Q: The only tryptophan of a YdhG-like domain-containing protein from Bacilli sits on a helix, near small hydrophobic residues and several acidic ones. That protein is the target, and the binder is a nanobody.

The target sequence: MTKAITTVDQYIAAAPAERQATLKKVRQTIKAVLPEAVEKISYQMPTYHQGETIVHFACAKQHLGFYPTPSAITAFQEDLQPYKTSKGAVQFPFAQPIPYELIAVMTAWRLAEVKNKHA

The starting nanobody: QVQLVESGGGLVQPGGSLRLSCAASGFRIDDDNIKLLGWFRQAPGQGLEAVAAIILGVDMIYYADSVKGRFTISRDNSKNTLYLQMNSLRAEDTAVYYCAAGNGYSLFRISSIAYWGQGTLVTVSS

Here is the predicted structure of the unmutated complex.
């Protein structure tokens, strides 16, 4: 039985060694955009909360899962065309360069959306 | 007729400054469909490089590492114009500079760029 993962540090440390640098950079990218967000584990994923859940990410076997909510997937449809998407998620294959700049912009867009809801 | 027209290029000594302008016509740079305003450059024999961009709607600005602290992107919506202030110029900044407007947010997907200027040459030489 594996220990329960309750922090993003633990999540990254439990990931395959070859993925850990990428996961750290994804974390750093999101935290730079969301300096005030609460970082936690929710649904067994790194999660960023500020007013409401802003984004999640997850390490799958062959891709980074990014969960910026359905509204962000719709708003970034043109930019996400090369990737597999679902209602609230996009897959970024590890075999390709991870689009850290796109992750940052989608995260900022989500924060702006949340702030406009509560304005 | 949609156009982006760059001006302000030229020959300058190392350490000098130039200000590039990009006047848009046929569309508004503050139109909701414009997601990105940016400057790209191409040195002789090199690929196209994103230099600086304004990511609209989220108040984010991108700079290439090679130009951070030296270049400043800005815009004036009333003049429908994008600017690039280039300070402390180096020989490595020699290139044709292109203004661009995108209908997507990605700097690195050229298909998201809807409009390109014709380019203005900047030469940094002693």
């Amino acid at each position: 039985m594996t220990k329960a993962i309750t922090t993003v540090d633990q999540y990254i440390a439990a990931a395959p060694a070859e993925r850990q640098a990428t996961l750290k950079k994804v974390r750093q990218t999101i935290k730079a955009v969301l300096p005030e967000a609460v970082e936690k584990i929710s649904y067994q994923m790194p999660t960023y909360h500020q007013g409401e859940t802003i984004v999640h990410f997850a390490c799958a076997k062959q891709h980074l899962g990014f969960y910026p909510t359905p509204s962000a997937i719709t708003a970034f449809q043109e930019d996400l065309q090369p990737y597999k998407t679902s209602k609230g998620a996009v897959q970024f294959p590890f075999a390709q360069p991870i689009p850290y700049e796109l992750i940052a912009v989608m995260t900022a867009w989500r924060l702006a959306e949340v702030k406009n809801k509560h304005a | 007729q949609v156009q982006l027209v760059e001006s302000g290029g030229g020959l300058v000594q190392p350490g000098g400054s130039l200000r590039l302008s990009c006047a848009a016509s046929g569309f508004r740079i503050d139109d909701d469909n414009i997601k990105l305003l940016g400057w790209f450059r191409q040195a002789p024999g090199q690929g196209l490089e994103a230099v600086a961009a304004i990511i609209l709607g989220v108040d984010m600005i991108y700079y290439a590492d090679s130009v951070k602290g030296r270049f400043t992107i800005s815009r004036d919506n009333s003049k429908n114009t994008l600017y690039l202030q280039m300070n402390s110029l180096r020989a490595e900044d020699t290139a044709v500079y292109y203004c661009a407007a995108g209908n997507g947010y990605s700097l690195f997907r050229i298909s998201s760029i809807a409009y390109w200027g014709q380019g203005t040459l900047v030469t940094v030489s002693s």

How do they meet?

A: All structures and binding effects here are computed predictions, not laboratory measurements. Numbering is sequential along each chain, with no antibody scheme.

In the binder's CDR2 loop, Ile55 rests on target Val105, Val58 on target Ala108 and Trp109, and Met60 on target Ala104 and Val105. In CDR3, Tyr105 lies against target Phe76 and Val105, while its backbone and that of Ser106 hydrogen-bond to target Asp79. Binder Phe108 meets target Glu101, and binder Arg109 touches target Asp79 and Pro82 and bonds to the backbone of target Glu78.

Q: The first trial is Ser106Ala, in CDR3. What happens?

A: It is predicted to be tolerated, with no gain, so the starting design stays. The backbone hydrogen bond to target Asp79 fades to a marginal contact, apparently at little cost.

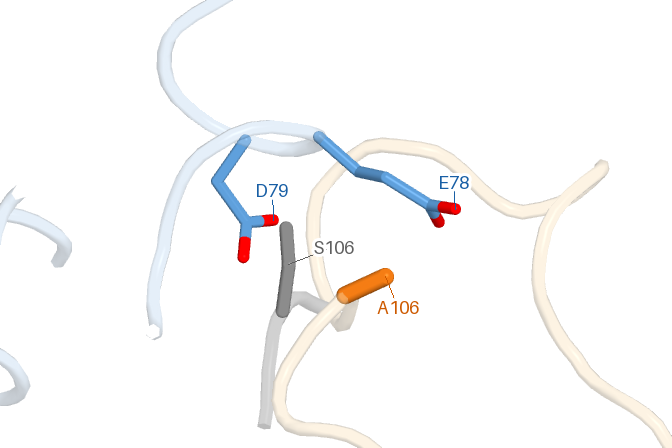
Ser106Ala near target Glu78 and Asp79, with the old binder laid onto the new pose, the old side chain gray, the new one orange and target residues blue. These views use one predicted model apiece and draw its polar contacts as dashes; a bond that most other predictions lack is treated as absent in the text.

Q: What about Ile55Tyr, in CDR2?

A: The modelled interface improves, making this the best design so far. Tyrosine keeps isoleucine's contact with target Val105 and also reaches target Glu101, lying against it and forming a hydrogen bond. A ring tipped with a hydroxyl seems well suited to this boundary between hydrophobic and acidic surface.

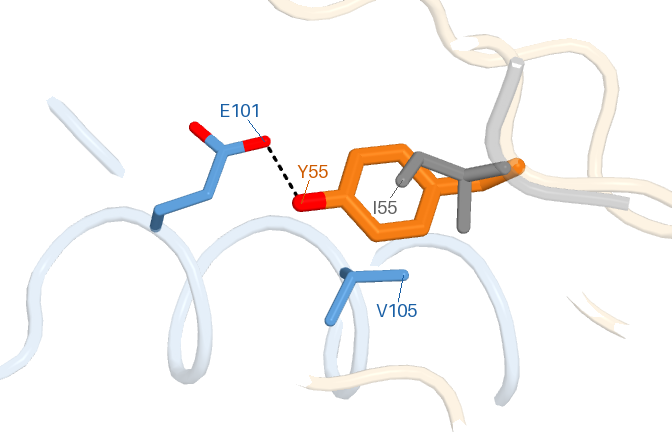
Ile55Tyr with target Glu101 and Val105.

Q: With Tyr55 in place, what does Arg28Ser do?

A: Predicted affinity holds about level, and the replacement is not kept. Neither residue at this CDR1 position makes lasting contact with the target, which probably explains why losing the charge matters so little.

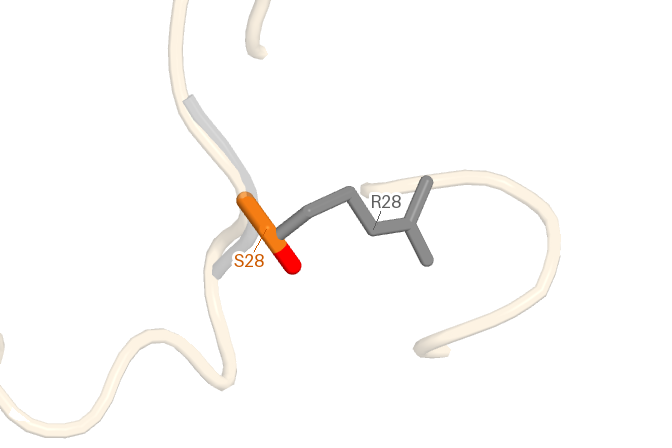
Arg28Ser, with no target residue close enough to draw.

Q: And Ser106Glu?

A: This design ranks worse, so serine stays. Serine sits against target Asp79 and bonds to it through the backbone, whereas the glutamate variant cannot be placed reliably. Repulsion between neighboring carboxylates is a plausible cause, as is the extra bulk.

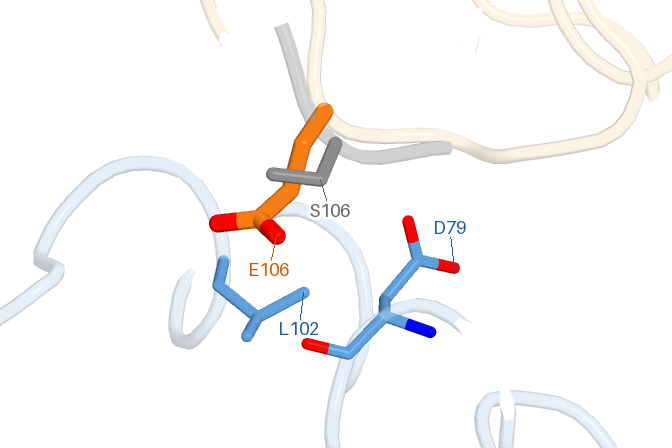
Ser106Glu with target Asp79 and Leu102.

Q: How does Tyr62Asn fare, in CDR2?

A: It is expected to be a weaker binder and is dropped. Tyrosine leans on target Glu101, and asparagine still touches that residue while adding a hydrogen bond. The contacts alone don't explain the loss, though the broad ring may offer packing that a small amide cannot.

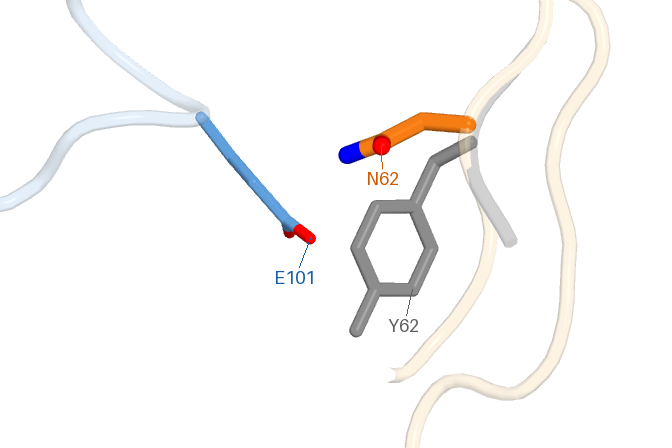
Tyr62Asn beside target Glu101.

Q: What if Tyr55His comes together with Ser112Thr, in CDR3?

A: The modelled interface deteriorates, and neither is kept. Histidine retains the hydrogen bond to target Glu101 and the contact with target Val105, but loses tyrosine's packing against the glutamate. Threonine only grazes target Asp79, where serine makes a hydrogen bond. Either loss, or both, could be responsible.

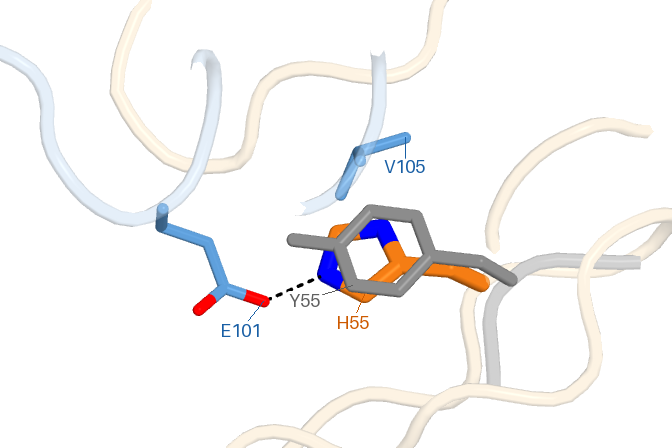
Tyr55His with target Glu101 and Val105.

Q: What comes of Met60Arg, in CDR2?

A: Predicted affinity rises, and Arg60 joins Tyr55 in the best design so far. Like methionine, arginine lies across target Ala104 and Val105, but it also forms a salt bridge with target Glu101. Its long stem probably serves the hydrophobic patch while its charged tip pairs with the acid.

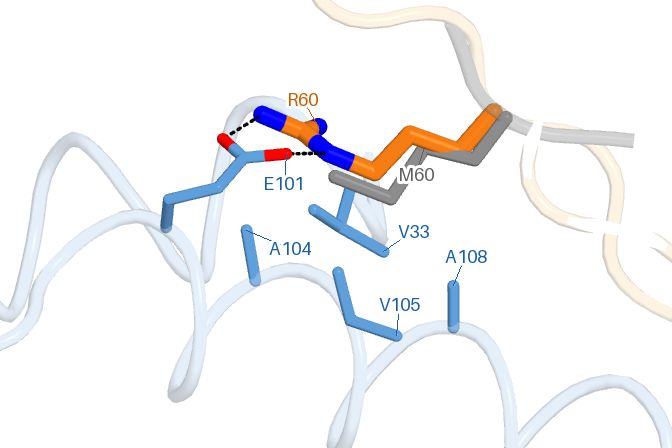
Met60Arg among target Val33, Glu101, Ala104, Val105 and Ala108.

Q: And an arginine nearby, with Tyr55Arg?

A: That ranks far worse, so tyrosine remains. In place of tyrosine's defined contacts with target Glu101 and Val105, there is no trustworthy pose. With binder Arg60 already engaging the glutamate, another positive charge may be a poor substitute for the ring.

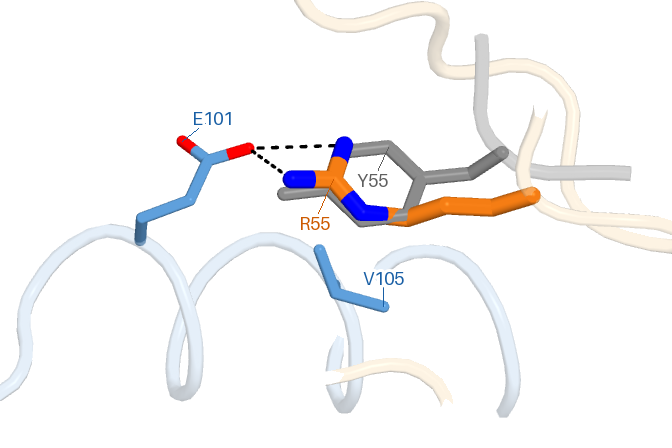
Tyr55Arg with target Glu101 and Val105.

Q: What does Val58Phe do in the same loop?

A: It is predicted to be damaging and is set aside. Phenylalanine keeps valine's contacts with target Ala108 and Trp109 and adds target Val105, so no lost contact accounts for the result. The ring may simply be too bulky to sit comfortably against the helix.

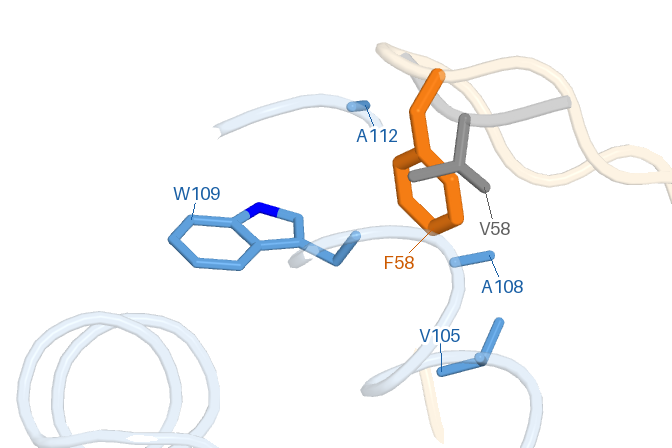
Val58Phe with target Val105, Ala108, Trp109 and Ala112.

Q: Over in CDR3, how about Arg109Gly?

A: Predicted affinity falls sharply, and arginine stays. It hydrogen-bonds to the backbone of target Glu78 and rests on target Pro82, while glycine holds no steady contact. Binder Arg60 also loses touch with target Ala104, suggesting that the effect spreads across the interface.

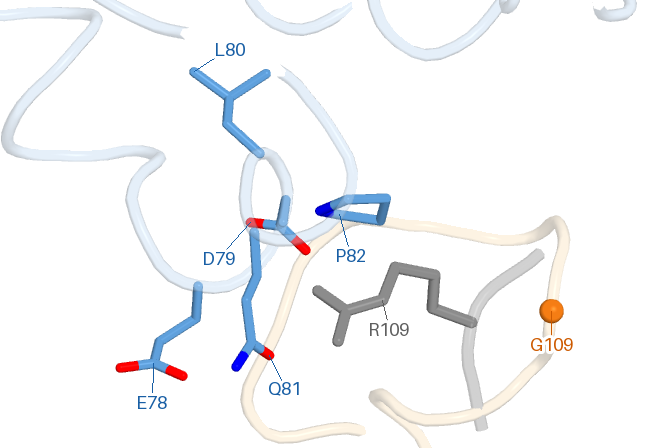
Arg109Gly beside the target stretch from Glu78 to Pro82.

Q: And Arg109Ser?

A: This is expected to be a much weaker binder too, and is discarded. Serine keeps neither the bond to target Glu78 nor the contact with target Pro82. That points to arginine's missing reach or charge, more than to glycine's flexibility, as the shared problem.

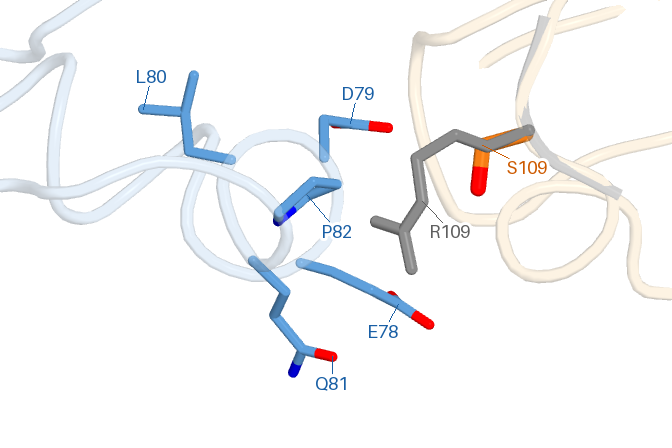
Arg109Ser beside the target stretch from Glu78 to Pro82.

Q: Ser106Ala comes up again, now alongside Tyr55 and Arg60. What is the result?

A: Here it is predicted to be advantageous, and it enters the best design so far. Alanine, like serine, sits against target Asp79 and keeps the backbone hydrogen bond, which needs no hydroxyl. These matching contacts leave the gain unexplained. Since the same replacement is neutral in the starting design, its value appears to depend on the changes in CDR2.

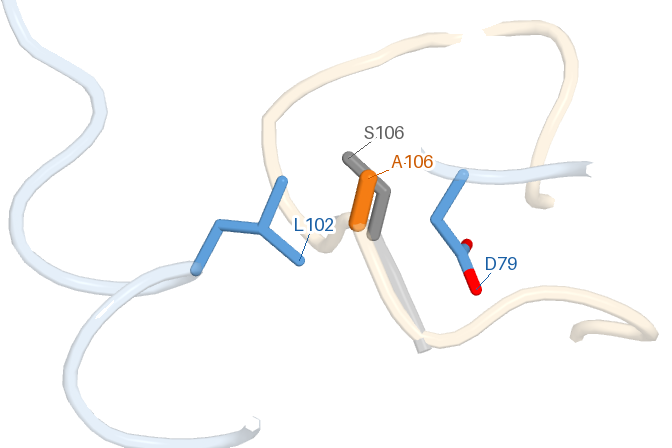
Ser106Ala with target Asp79 and Leu102.

Q: From there, what does Arg109Asn give?

A: It ranks far worse and is not kept. The variant has no dependable pose to compare with arginine's hold on target Glu78 and Pro82. Asparagine can donate hydrogen bonds, but like glycine and serine it is short and uncharged, which is probably the trouble.

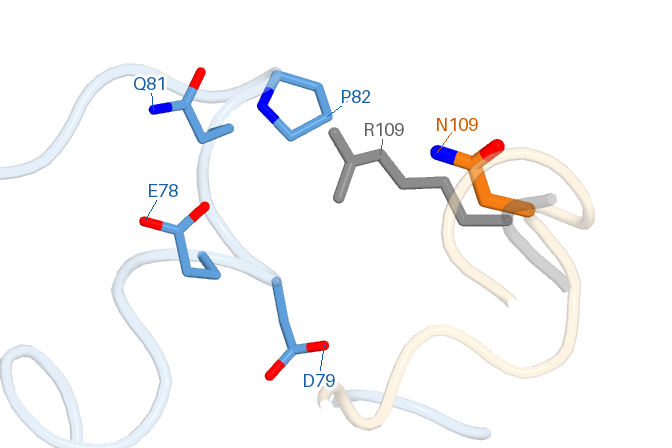
Arg109Asn laid onto the earlier design's pose, with target Glu78, Asp79, Gln81 and Pro82.

Q: How does Arg60Leu turn out?

A: The modelled interface deteriorates badly, so Arg60 stays. Leucine covers target Ala104 and Val105 and adds target Ala108, but the salt bridge to target Glu101 disappears. Binder Tyr55 also loses its hydrogen bond and packing with that glutamate. Extra hydrophobic contact seems unable to make up for releasing the acid.

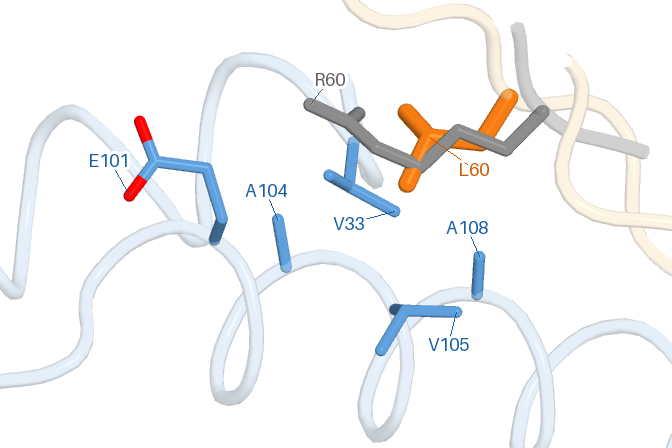
Arg60Leu among target Val33, Glu101, Ala104, Val105 and Ala108.

Q: What about Gly57Asn, in CDR2?

A: It ranks about the same, and glycine is retained. Both residues merely brush target Ala112, so this position probably lies at the rim, where a side chain has room but little to do.

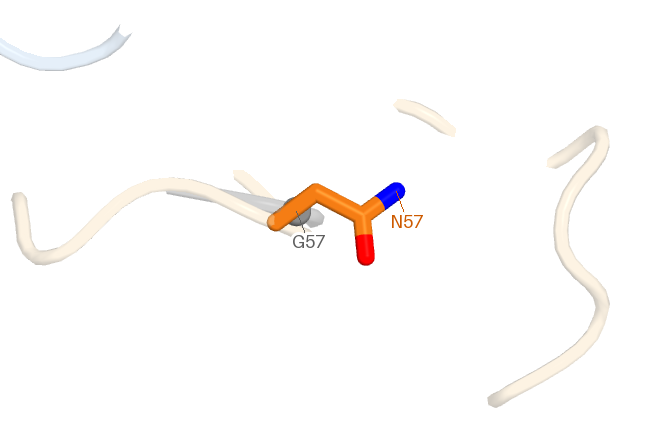
Gly57Asn, with no target residue near enough to draw.

Q: And Gly104Leu, in CDR3?

A: It is predicted to be severely damaging and is dropped. Glycine hardly contacts target Asp79, yet with leucine the binder finds no convincing placement. A branched hydrophobic side chain may be unwelcome beside this acidic stretch.

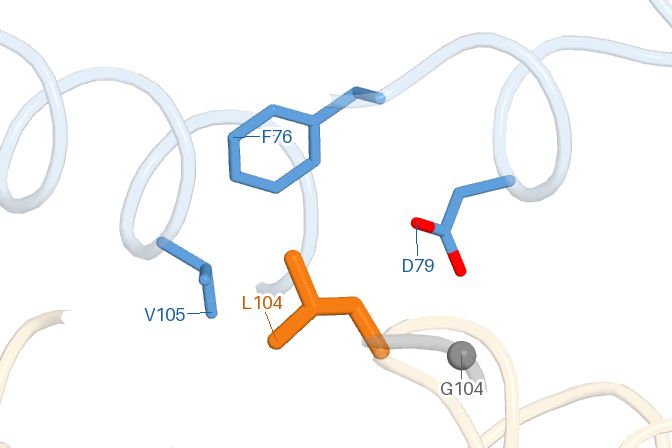
Gly104Leu laid onto the earlier design's pose, with target Phe76, Asp79 and Val105.

Q: What happens when Arg60His and Gly104Lys arrive together?

A: The result is expected to be a stronger binder, and both enter the best design so far. Histidine trades the salt bridge with target Glu101 for a hydrogen bond, staying on target Ala104 but leaving target Val105. Lysine lies against target Glu78, a contact glycine lacks, while binder Arg109 loses its bond to that residue's backbone.

Lysine's charge may suit the acidic surroundings better than leucine does, and glycine is evidently not required there. Still, neither replacement appears alone, so neither can take the credit.

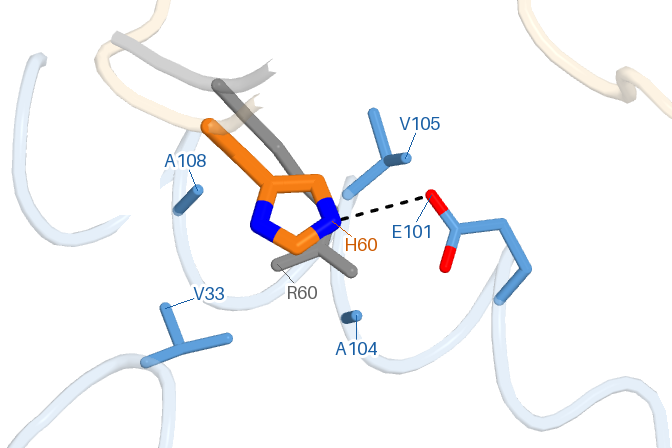
Arg60His among target Val33, Glu101, Ala104, Val105 and Ala108.

Q: On that design, what does Tyr55Leu do?

A: Predicted affinity falls steeply, and tyrosine stays. Leucine gives up the contacts with target Glu101 and Val105 and only skims target Ala108. The pose shifts: binder Val58 slides from target Ala108 to Ala112, and binder His60 loses target Glu101 and Ala104. Tyrosine therefore seems to help hold CDR2 in register along the helix.

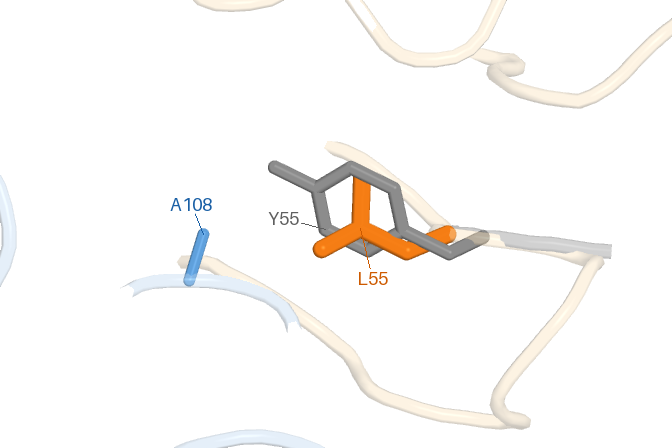
Tyr55Leu with target Ala108, the old binder laid onto the new pose.

Q: Which design is best overall?

A: The one carrying Ile55Tyr, Met60His, Gly104Lys and Ser106Ala relative to the start. It ranks far better than the starting nanobody, and its interface is predicted with confidence.

Its sequence: QVQLVESGGGLVQPGGSLRLSCAASGFRIDDDNIKLLGWFRQAPGQGLEAVAAIYLGVDHIYYADSVKGRFTISRDNSKNTLYLQMNSLRAEDTAVYYCAAGNKYALFRISSIAYWGQGTLVTVSS

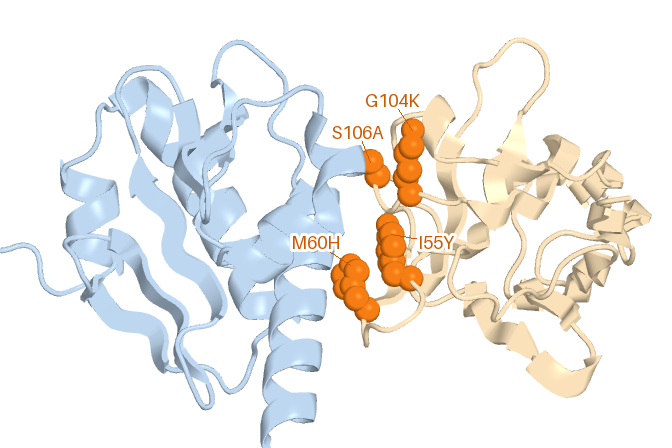
The whole final complex, with the target pale blue, the binder pale orange and side chains that differ from the start as orange spheres.

Q: So what does this target want from a binder?

A: The predictions favor covering the hydrophobic helix face while engaging the acids beside it. In the binder's CDR2, that means tyrosine at 55 to span target Glu101 and Val105, compact valine at 58 against target Ala108 and Trp109, and a residue at 60 that both packs and bonds to target Glu101: arginine, or histidine in the company of binder Lys104. The rings of binder Tyr62 and Phe108 also flank that glutamate.

In CDR3, Tyr105 covers target Phe76 and Val105, though no trial varies it. Its backbone and that of a small residue at 106, preferably alanine in this setting, bond to target Asp79. Binder Lys104 meets target Glu78, and the long binder Arg109 reaches target Pro82 and, in the final design, the backbone of target Asp79.

On the binder, the predictions disfavor short residues at 109, leucine at 55, 60 or 104, arginine at 55, phenylalanine at 58, asparagine at 62 and an acid at 106. Across the site, they favor keeping polar bonds and packing together over adding hydrophobic bulk alone.